Reading a minibinder's interface with a MoaD/ThiS family protein

The surface covered by the binder runs across the target's strands, over the edge of a short helix and along a tail ending in two glycines. The target is a MoaD/ThiS family protein from a Bacillota bacterium, and the binder is a helical miniprotein of 90 residues. All structures and binding effects here are computed, not measured, and may be mistaken.

Target sequence: MKVKFFASIRDCAGVKEDTVAFSGTVGELLQFLSKRYGDSFRKAVLAGDQVSDRVIILVNGRNIVHLAGTDTVLGEEDEVSIFPVVAGG

Starting binder: ENKLKEAIKKGELSKEEVIFFFRVIAIYFGKGEGESLIKDLEELYDSDKKQAIELFVSQIESVAKSSGKGYSFEEFIDLLIELKDEEQKQ

This is the structural model for those sequences.
């Protein structure tokens, strides 16, 4: 699967995109990526076991809030994009 | 004015419209992320218009929910139109 990182999320990941062999939920993906990129990335994208409310995650161009949120199921063929919210605090 | 609302529903926003309204959001509601996201949004629109518009819609939904005033999506669109009119006045 391809994962793309934008703005401050790109800064935390240190790359603008990555291709990973992964299947599971969005929450599991973020745990996997957090081990790969470190605690600054984890703090940006996760709140405990849930997707942080400070990021927007699109799966194949669809916001996960309109899917199953953190529990949205991902396959090897999916494309995930991660952005910070503009008005987050 | 219903033009913006209809364009959003149809996914028919121009690049200039998307960037203009995103910049309004960043100015009035942003916490410092605005310029980096605007640059990324410009590039995203050129490569994947549908995703760029969905990001814009997603940011509107996020701001409307987090504003503390309980704006619906539609009410926030009305606010953006009002702010656009104020910015165009001299």
């Amino acid at each position: 699967m391809k994962v793309k990182f934008f703005a401050s999320i790109r800064d935390c990941a240190g790359v603008k995109e990555d291709t990973v062999a992964f299947s599971g939920t969005v929450g599991e993906l973020l745990q996997f990526l957090s081990k790969r990129y470190g605690d600054s990335f984890r703090k940006a994208v996760l709140a405990g076991d849930q997707v942080s409310d400070r990021v927007i995650i699109l799966v194949n161009g669809r916001n996960i809030v309109h899917l199953a949120g953190t529990d949205t199921v991902l396959g090897e063929e999916d494309e995930v994009s991660i952005f910070p919210v503009v008005a987050g605090g | 004015e219903n033009k913006l609302k209809e364009a959003i529903k149809k996914g028919e926003l121009s690049k200039e419209e998307v960037i203009f309204f995103f910049r309004v959001i960043a100015i009035y509601f942003g916490k410092g992320e605005g310029e980096s996201l605007i640059k990324d949004l410009e590039e995203l629109y050129d490569s994947d218009k549908k995703q760029a518009i969905e990001l814009f819609v997603s940011q509107i939904e996020s701001v409307a929910k987090s504003s503390g005033k309980g704006y619906s999506f539609e009410e926030f669109i009305d606010l953006l139109i009002e702010l656009k009119d104020e910015e165009q006045k001299q």

At the outset, binder helix 4 lies against target I56, L58 and F83, helix 3 meets target F6, A7 and R10, and helix 2 reaches target V86 in the tail. Every edit is to the binder, and each variant is built from and compared with the incumbent, the best design so far.

Is binding better after F29L and L55I, or not? It is predicted to be worse. In helix 2, position 29 only grazes the target's tail with either side chain. In helix 4, L55 rests on target I56 and F83, whereas isoleucine keeps F83 but trades I56 for F6. Branching nearer the backbone may fit this patch less well, though either edit could be responsible.

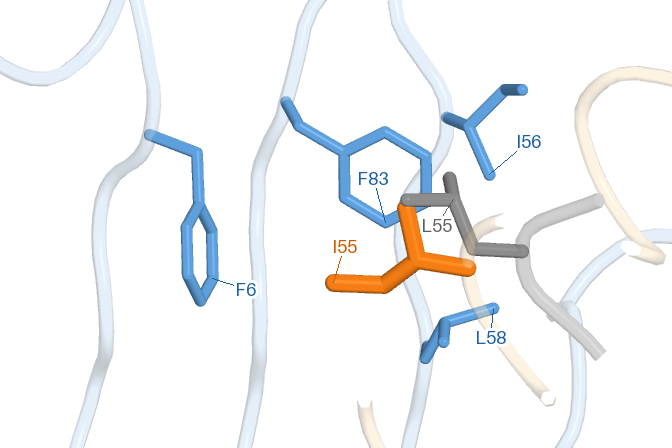
L55I beside target F6, I56, L58 and F83, with the old side chain gray, the new one orange and the target's residues blue. Here and below, any dashes link polar atoms that lie close in one sampled model; the discussion ignores those that don't recur across predictions.

Is binding diminished in the variant with E33N and S66L? No, it is predicted to be enhanced, and both edits carry forward. The loop residue at 33 gives up a hydrogen bond to target S8 and contact with P84. In helix 4, however, a serine that scarcely reached the target becomes a leucine lying against target D53, R54 and V85. That added packing plausibly outweighs the loss.

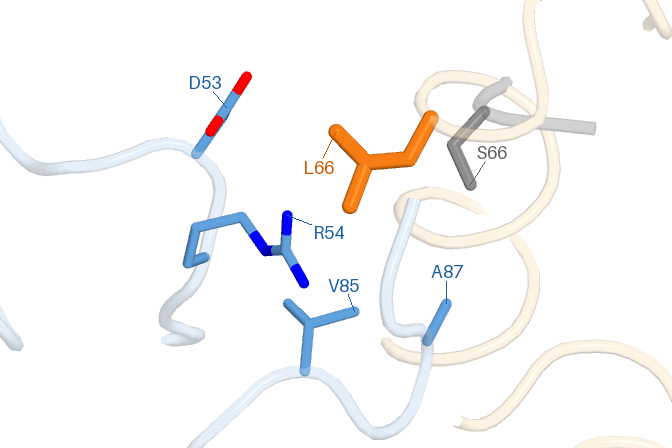
S66L with target D53, R54, V85 and A87.

In which direction do I25L and A26S push binding? Nowhere much; the prediction stays put, and so does the incumbent. Both helix 2 positions merely brush target V86 before and after, so there may be little to gain or lose.

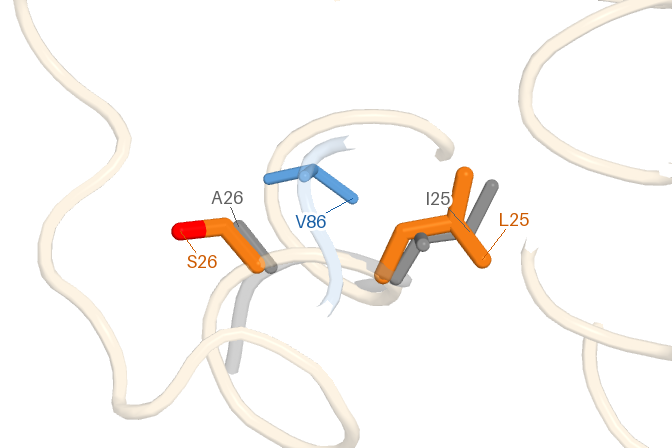
I25L and A26S with target V86.

What does L66F do to recognition of the target? Recognition is predicted to suffer. Leucine's contacts with target D53, R54 and V85 vanish, and the ring hardly reaches even A87. A rigid aromatic side chain apparently cannot settle where leucine does.

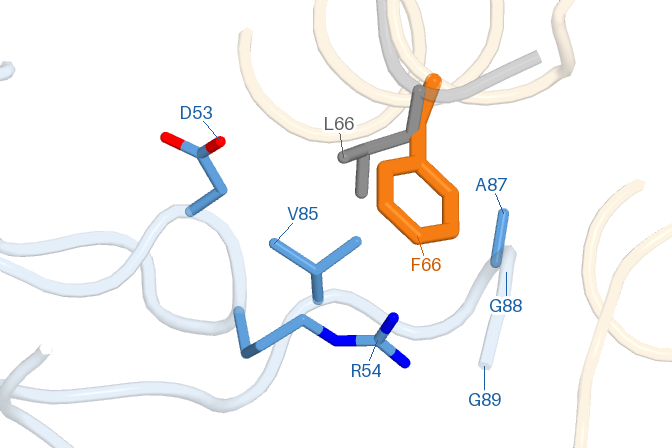
L66F with target D53, R54, V85 and A87 to G89.

Would a variant with F22L and S36E outcompete the incumbent? The prediction says it would, and it takes over. The smaller residue at 22, in helix 2, largely withdraws from target V86. In helix 3, glutamate keeps serine's contact with target A7 and adds a salt bridge to R10, though it also sits near the like-charged D11. The bridge may help, but its effect is not isolated.

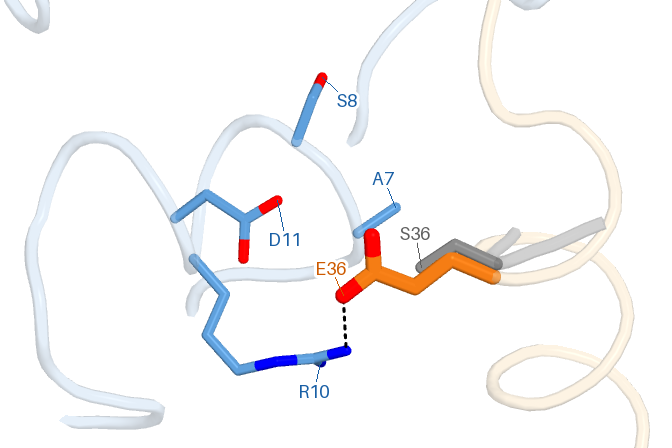
S36E with target A7, S8, R10 and D11.

Do L22I and E36Y improve binding, or not? Predicted binding is essentially unchanged, and neither is kept. Position 22 remains marginal to target V86. Tyrosine forfeits the bridge to target R10, but lies against A7, S8 and D11 and hydrogen-bonds to D11. One set of interactions may be compensating for the other.

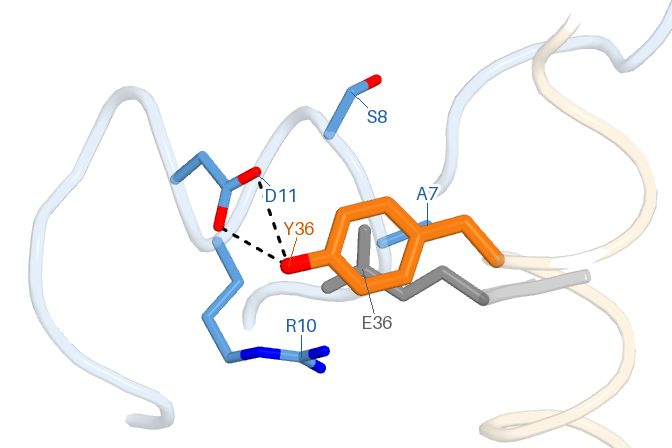
E36Y with target A7, S8, R10 and D11.

Does A26S on its own diminish binding? No, predicted binding holds level, and the incumbent stays. Serine, like alanine, only skims target V86, so the added hydroxyl seems to matter little at this edge.

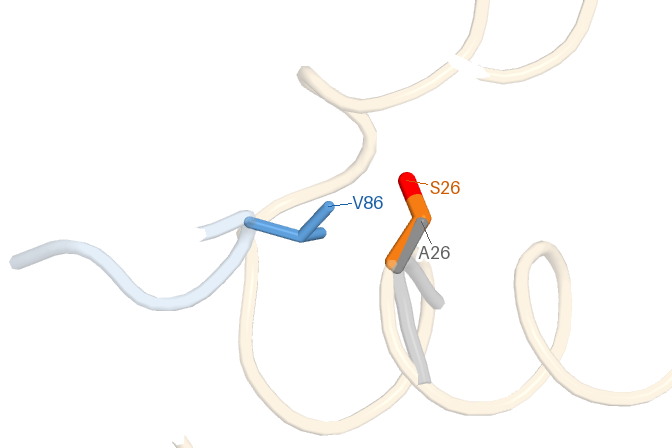
A26S with target V86.

Which way do L37F and L66M move binding? Downward, in the prediction. The ring at 37, in helix 3, adds target F83 and P84 to leucine's A7 and V86. Methionine at 66 retains target V85 but lets go of D53, R54 and A87. The cost could lie there or in crowding by the ring; extra contacts at one position do not guarantee a gain.

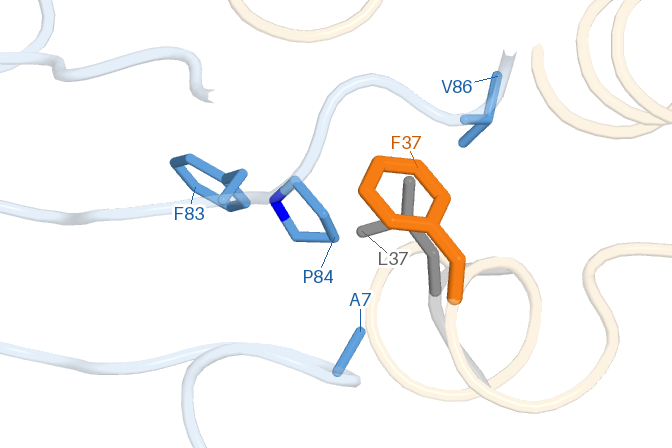
L37F with target A7, F83, P84 and V86.

How do L22Y and E54H affect recognition? It is expected to decline. Tyrosine restores packing on target V86, while histidine in helix 4 exchanges glutamate's contact with target L58 for a hydrogen bond to the backbone of G61. Uncovering the leucine may be a poor trade, although the edits cannot be separated.

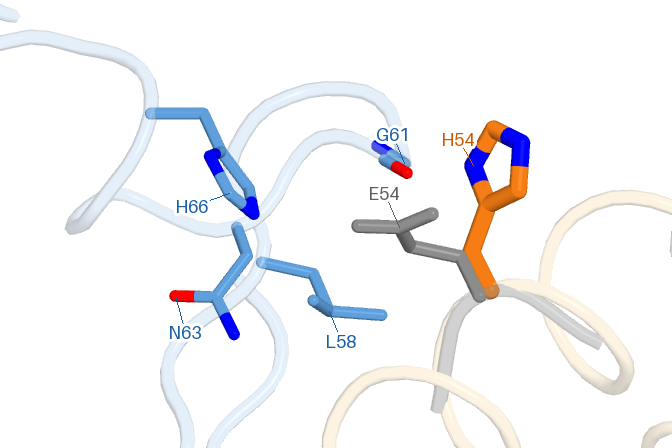
E54H with target L58, G61, N63 and H66.

Would I25K with G30Y beat the incumbent? No, it is predicted to lose by a wide margin. I25, which now packs against target V86, becomes a lysine hydrogen-bonded to that residue's backbone. Tyrosine at 30 presses on target A87 and G88, which glycine only grazed. Placing a charge beside valine could be costly, as could removing a glycine that lets the binder's loop turn.

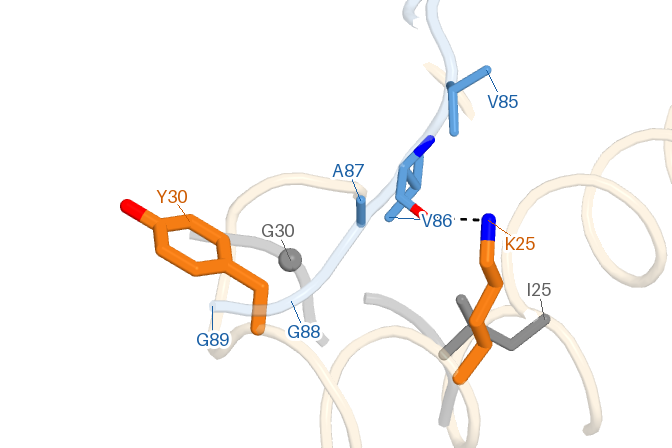
G30Y and I25K with target V85 to G89.

Is binding better after E54A and L55K? It is predicted to be far worse. The old side chains cover target L58, I56 and F83, and the variant finds no dependable docking position, so its contacts cannot be read. A likely explanation is that lysine brings a charge into a hydrophobic patch just as alanine removes neighbouring cover.

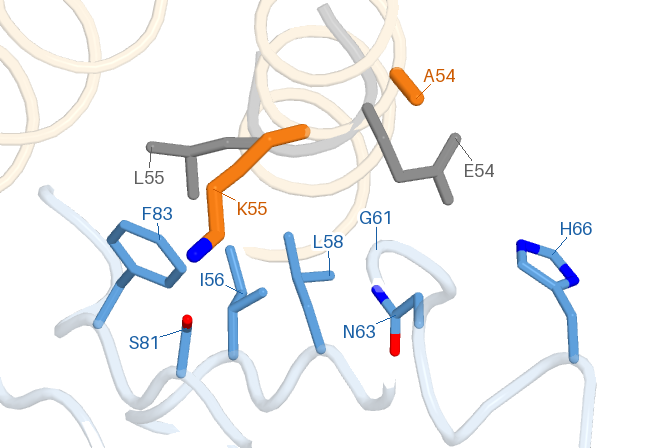
E54A and L55K, laid onto the earlier design's pose, with target I56, L58 and F83.

Is binding weakened by F21M and K65R? No, it is predicted to strengthen, and this variant becomes the incumbent. Neither position 21 in helix 2 nor 65 in helix 4 makes lasting contact with the target, before or after. The contacts do not explain the gain.

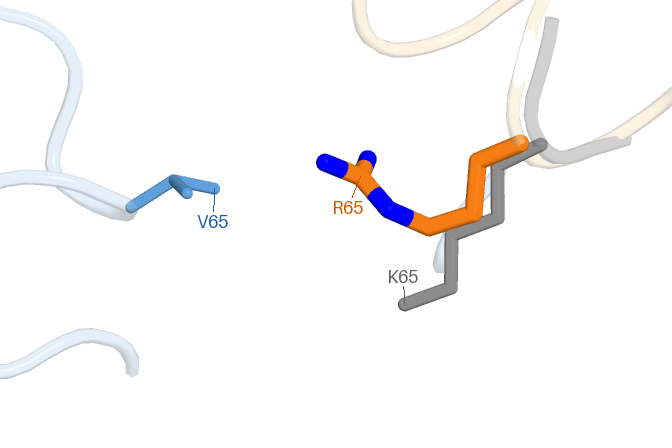
K65R with target V65.

In which direction do F29S and R65Y push binding? Steeply downward, by the prediction. In the incumbent, F29 forms a backbone-to-backbone hydrogen bond with target G88; serine instead bonds to the backbone of V86 and touches A87. Position 65 stays off the target. Losing the ring may unsettle the binder's own packing beside the tail, but the tyrosine could also contribute.

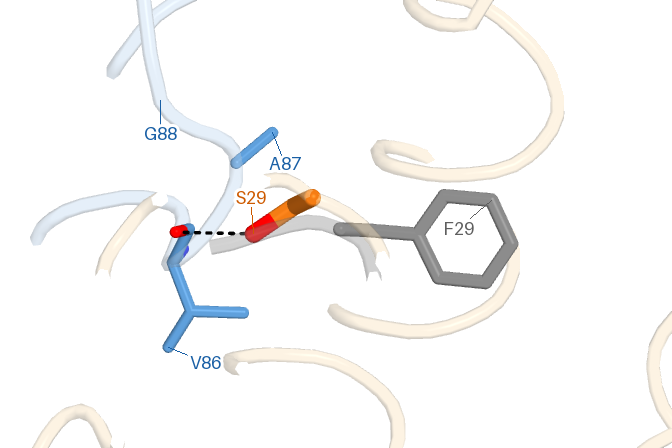
F29S with target V86, A87 and G88.

What becomes of recognition with N33Y and D40M? It is predicted to suffer badly. Position 33 stays at the fringe of target V86. D40, in helix 3, touches target F6, hydrogen-bonds to the backbone of A7 and forms a salt bridge with R10. Methionine offers only packing on target F6 and F83, and binder E36 loses its bridge as well. Leaving target R10 without either acidic partner is the likeliest cause.

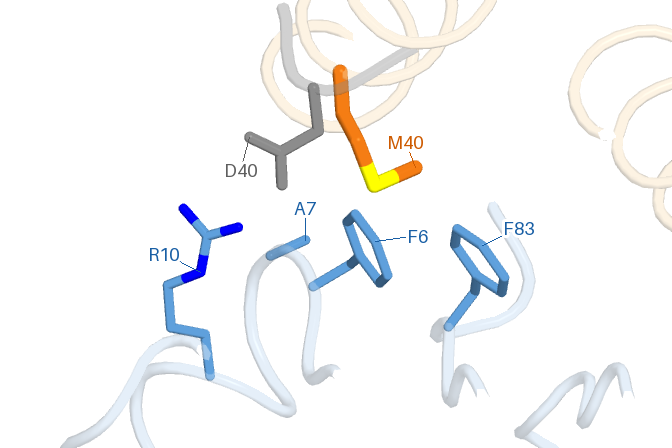
D40M with target F6, A7, R10 and F83.

Would E36Q with E61K outcompete the incumbent? Probably not; they are predicted to be evenly matched, so the incumbent remains. Glutamine keeps contact with target A7 and sheds both the attraction to R10 and the repulsion from D11, which may cancel. Lysine in helix 4 loses the hydrogen bond to target H66, with no evident net cost.

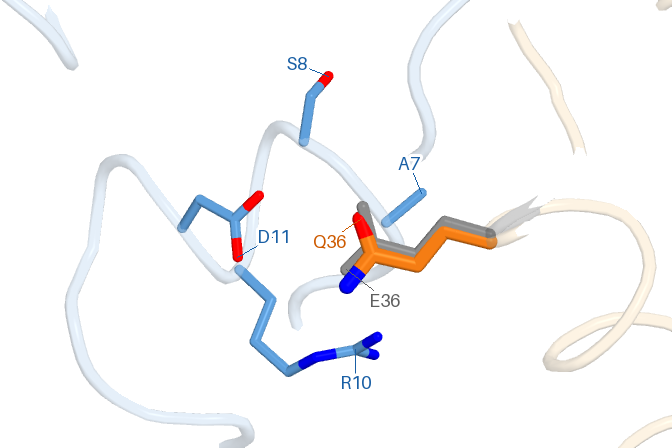
E36Q with target A7, S8, R10 and D11.

Is binding better after K49V and Q51M, both in helix 4? It is predicted to be about the same, and neither is retained. Position 49 never engages the target. Methionine preserves glutamine's packing on target L58 but cannot keep its hydrogen bond to S81, while binder E54 gains one to the backbone of target N63. The bond to S81 seems replaceable.

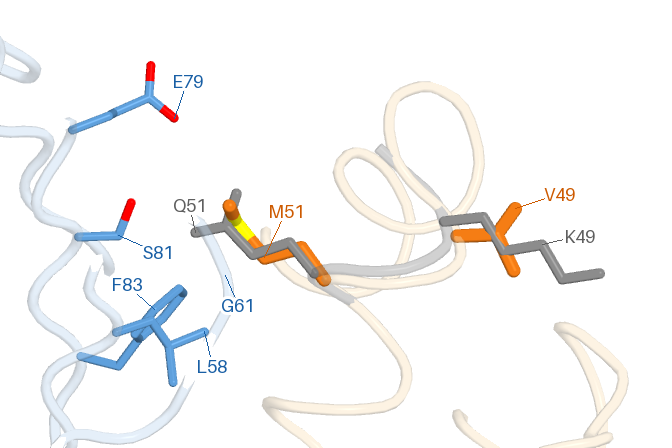
Q51M and K49V with target L58, G61, E79, S81 and F83.

Is binding diminished in the V63A variant? No, it is predicted to improve, and the edit is kept. Shortening this helix 4 side chain nearly removes its contact with target A87, which binder F29 now packs against. Meanwhile, binder Q59 leaves target V85, and binder L66 leaves target D53 and R54. The smaller residue may let the tail settle more comfortably, even though contacts are lost.

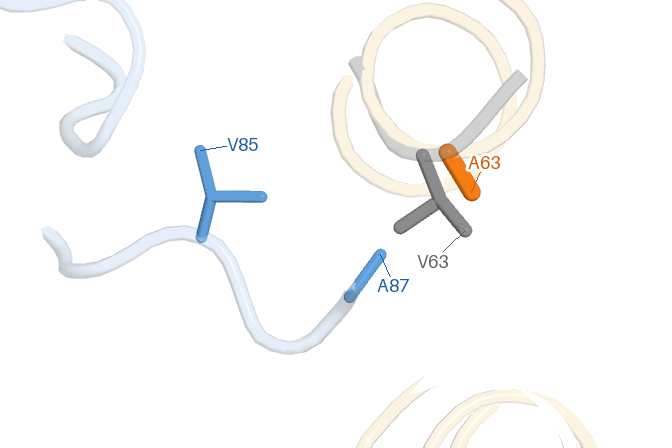
V63A with target V85 and A87.

This variant is the overall best, carrying F21M, F22L, E33N, S36E, V63A, K65R and S66L. Its interface is modelled with confidence, and it is predicted to bind far better than the starting design.

Final binder: ENKLKEAIKKGELSKEEVIFMLRVIAIYFGKGNGEELIKDLEELYDSDKKQAIELFVSQIESAARLSGKGYSFEEFIDLLIELKDEEQKQ

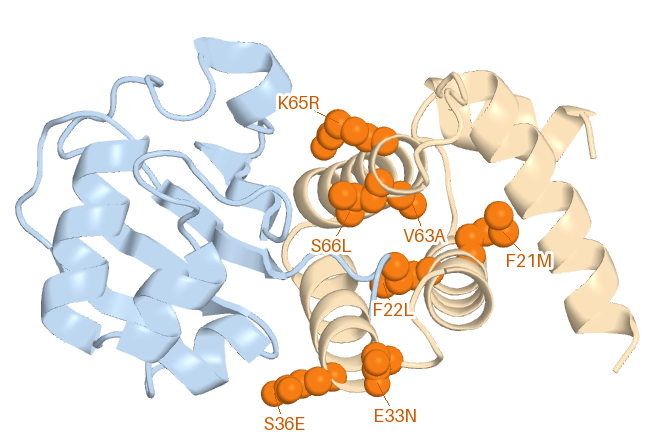
The final complex, with the target pale blue, the binder pale orange and side chains that differ from the start as orange spheres.

What does this target want? On its strands, the predictions favor nonpolar cover: binder L55 on target I56 and F83, supported by binder L44, with binder Q51 and E54 lying across target L58. At target R10 they favor an acid, with binder D40 also holding the backbone of target A7; binder position 36 accepts glutamate, glutamine or tyrosine in the combinations tried.

Along the tail, they favor hydrophobic I25 and F29 against target V86 and A87, a small alanine at binder 63, and backbone hydrogen bonds, such as those from binder Q59 to target P84 and V86. Leucine is preferred to phenylalanine at binder 66, although it has no firm contact in the final model. With the caution that these edits came in pairs, the predictions argue against lysine at binder 25 or 55, bulk at 30, serine at 29 and removal of the acid at 40.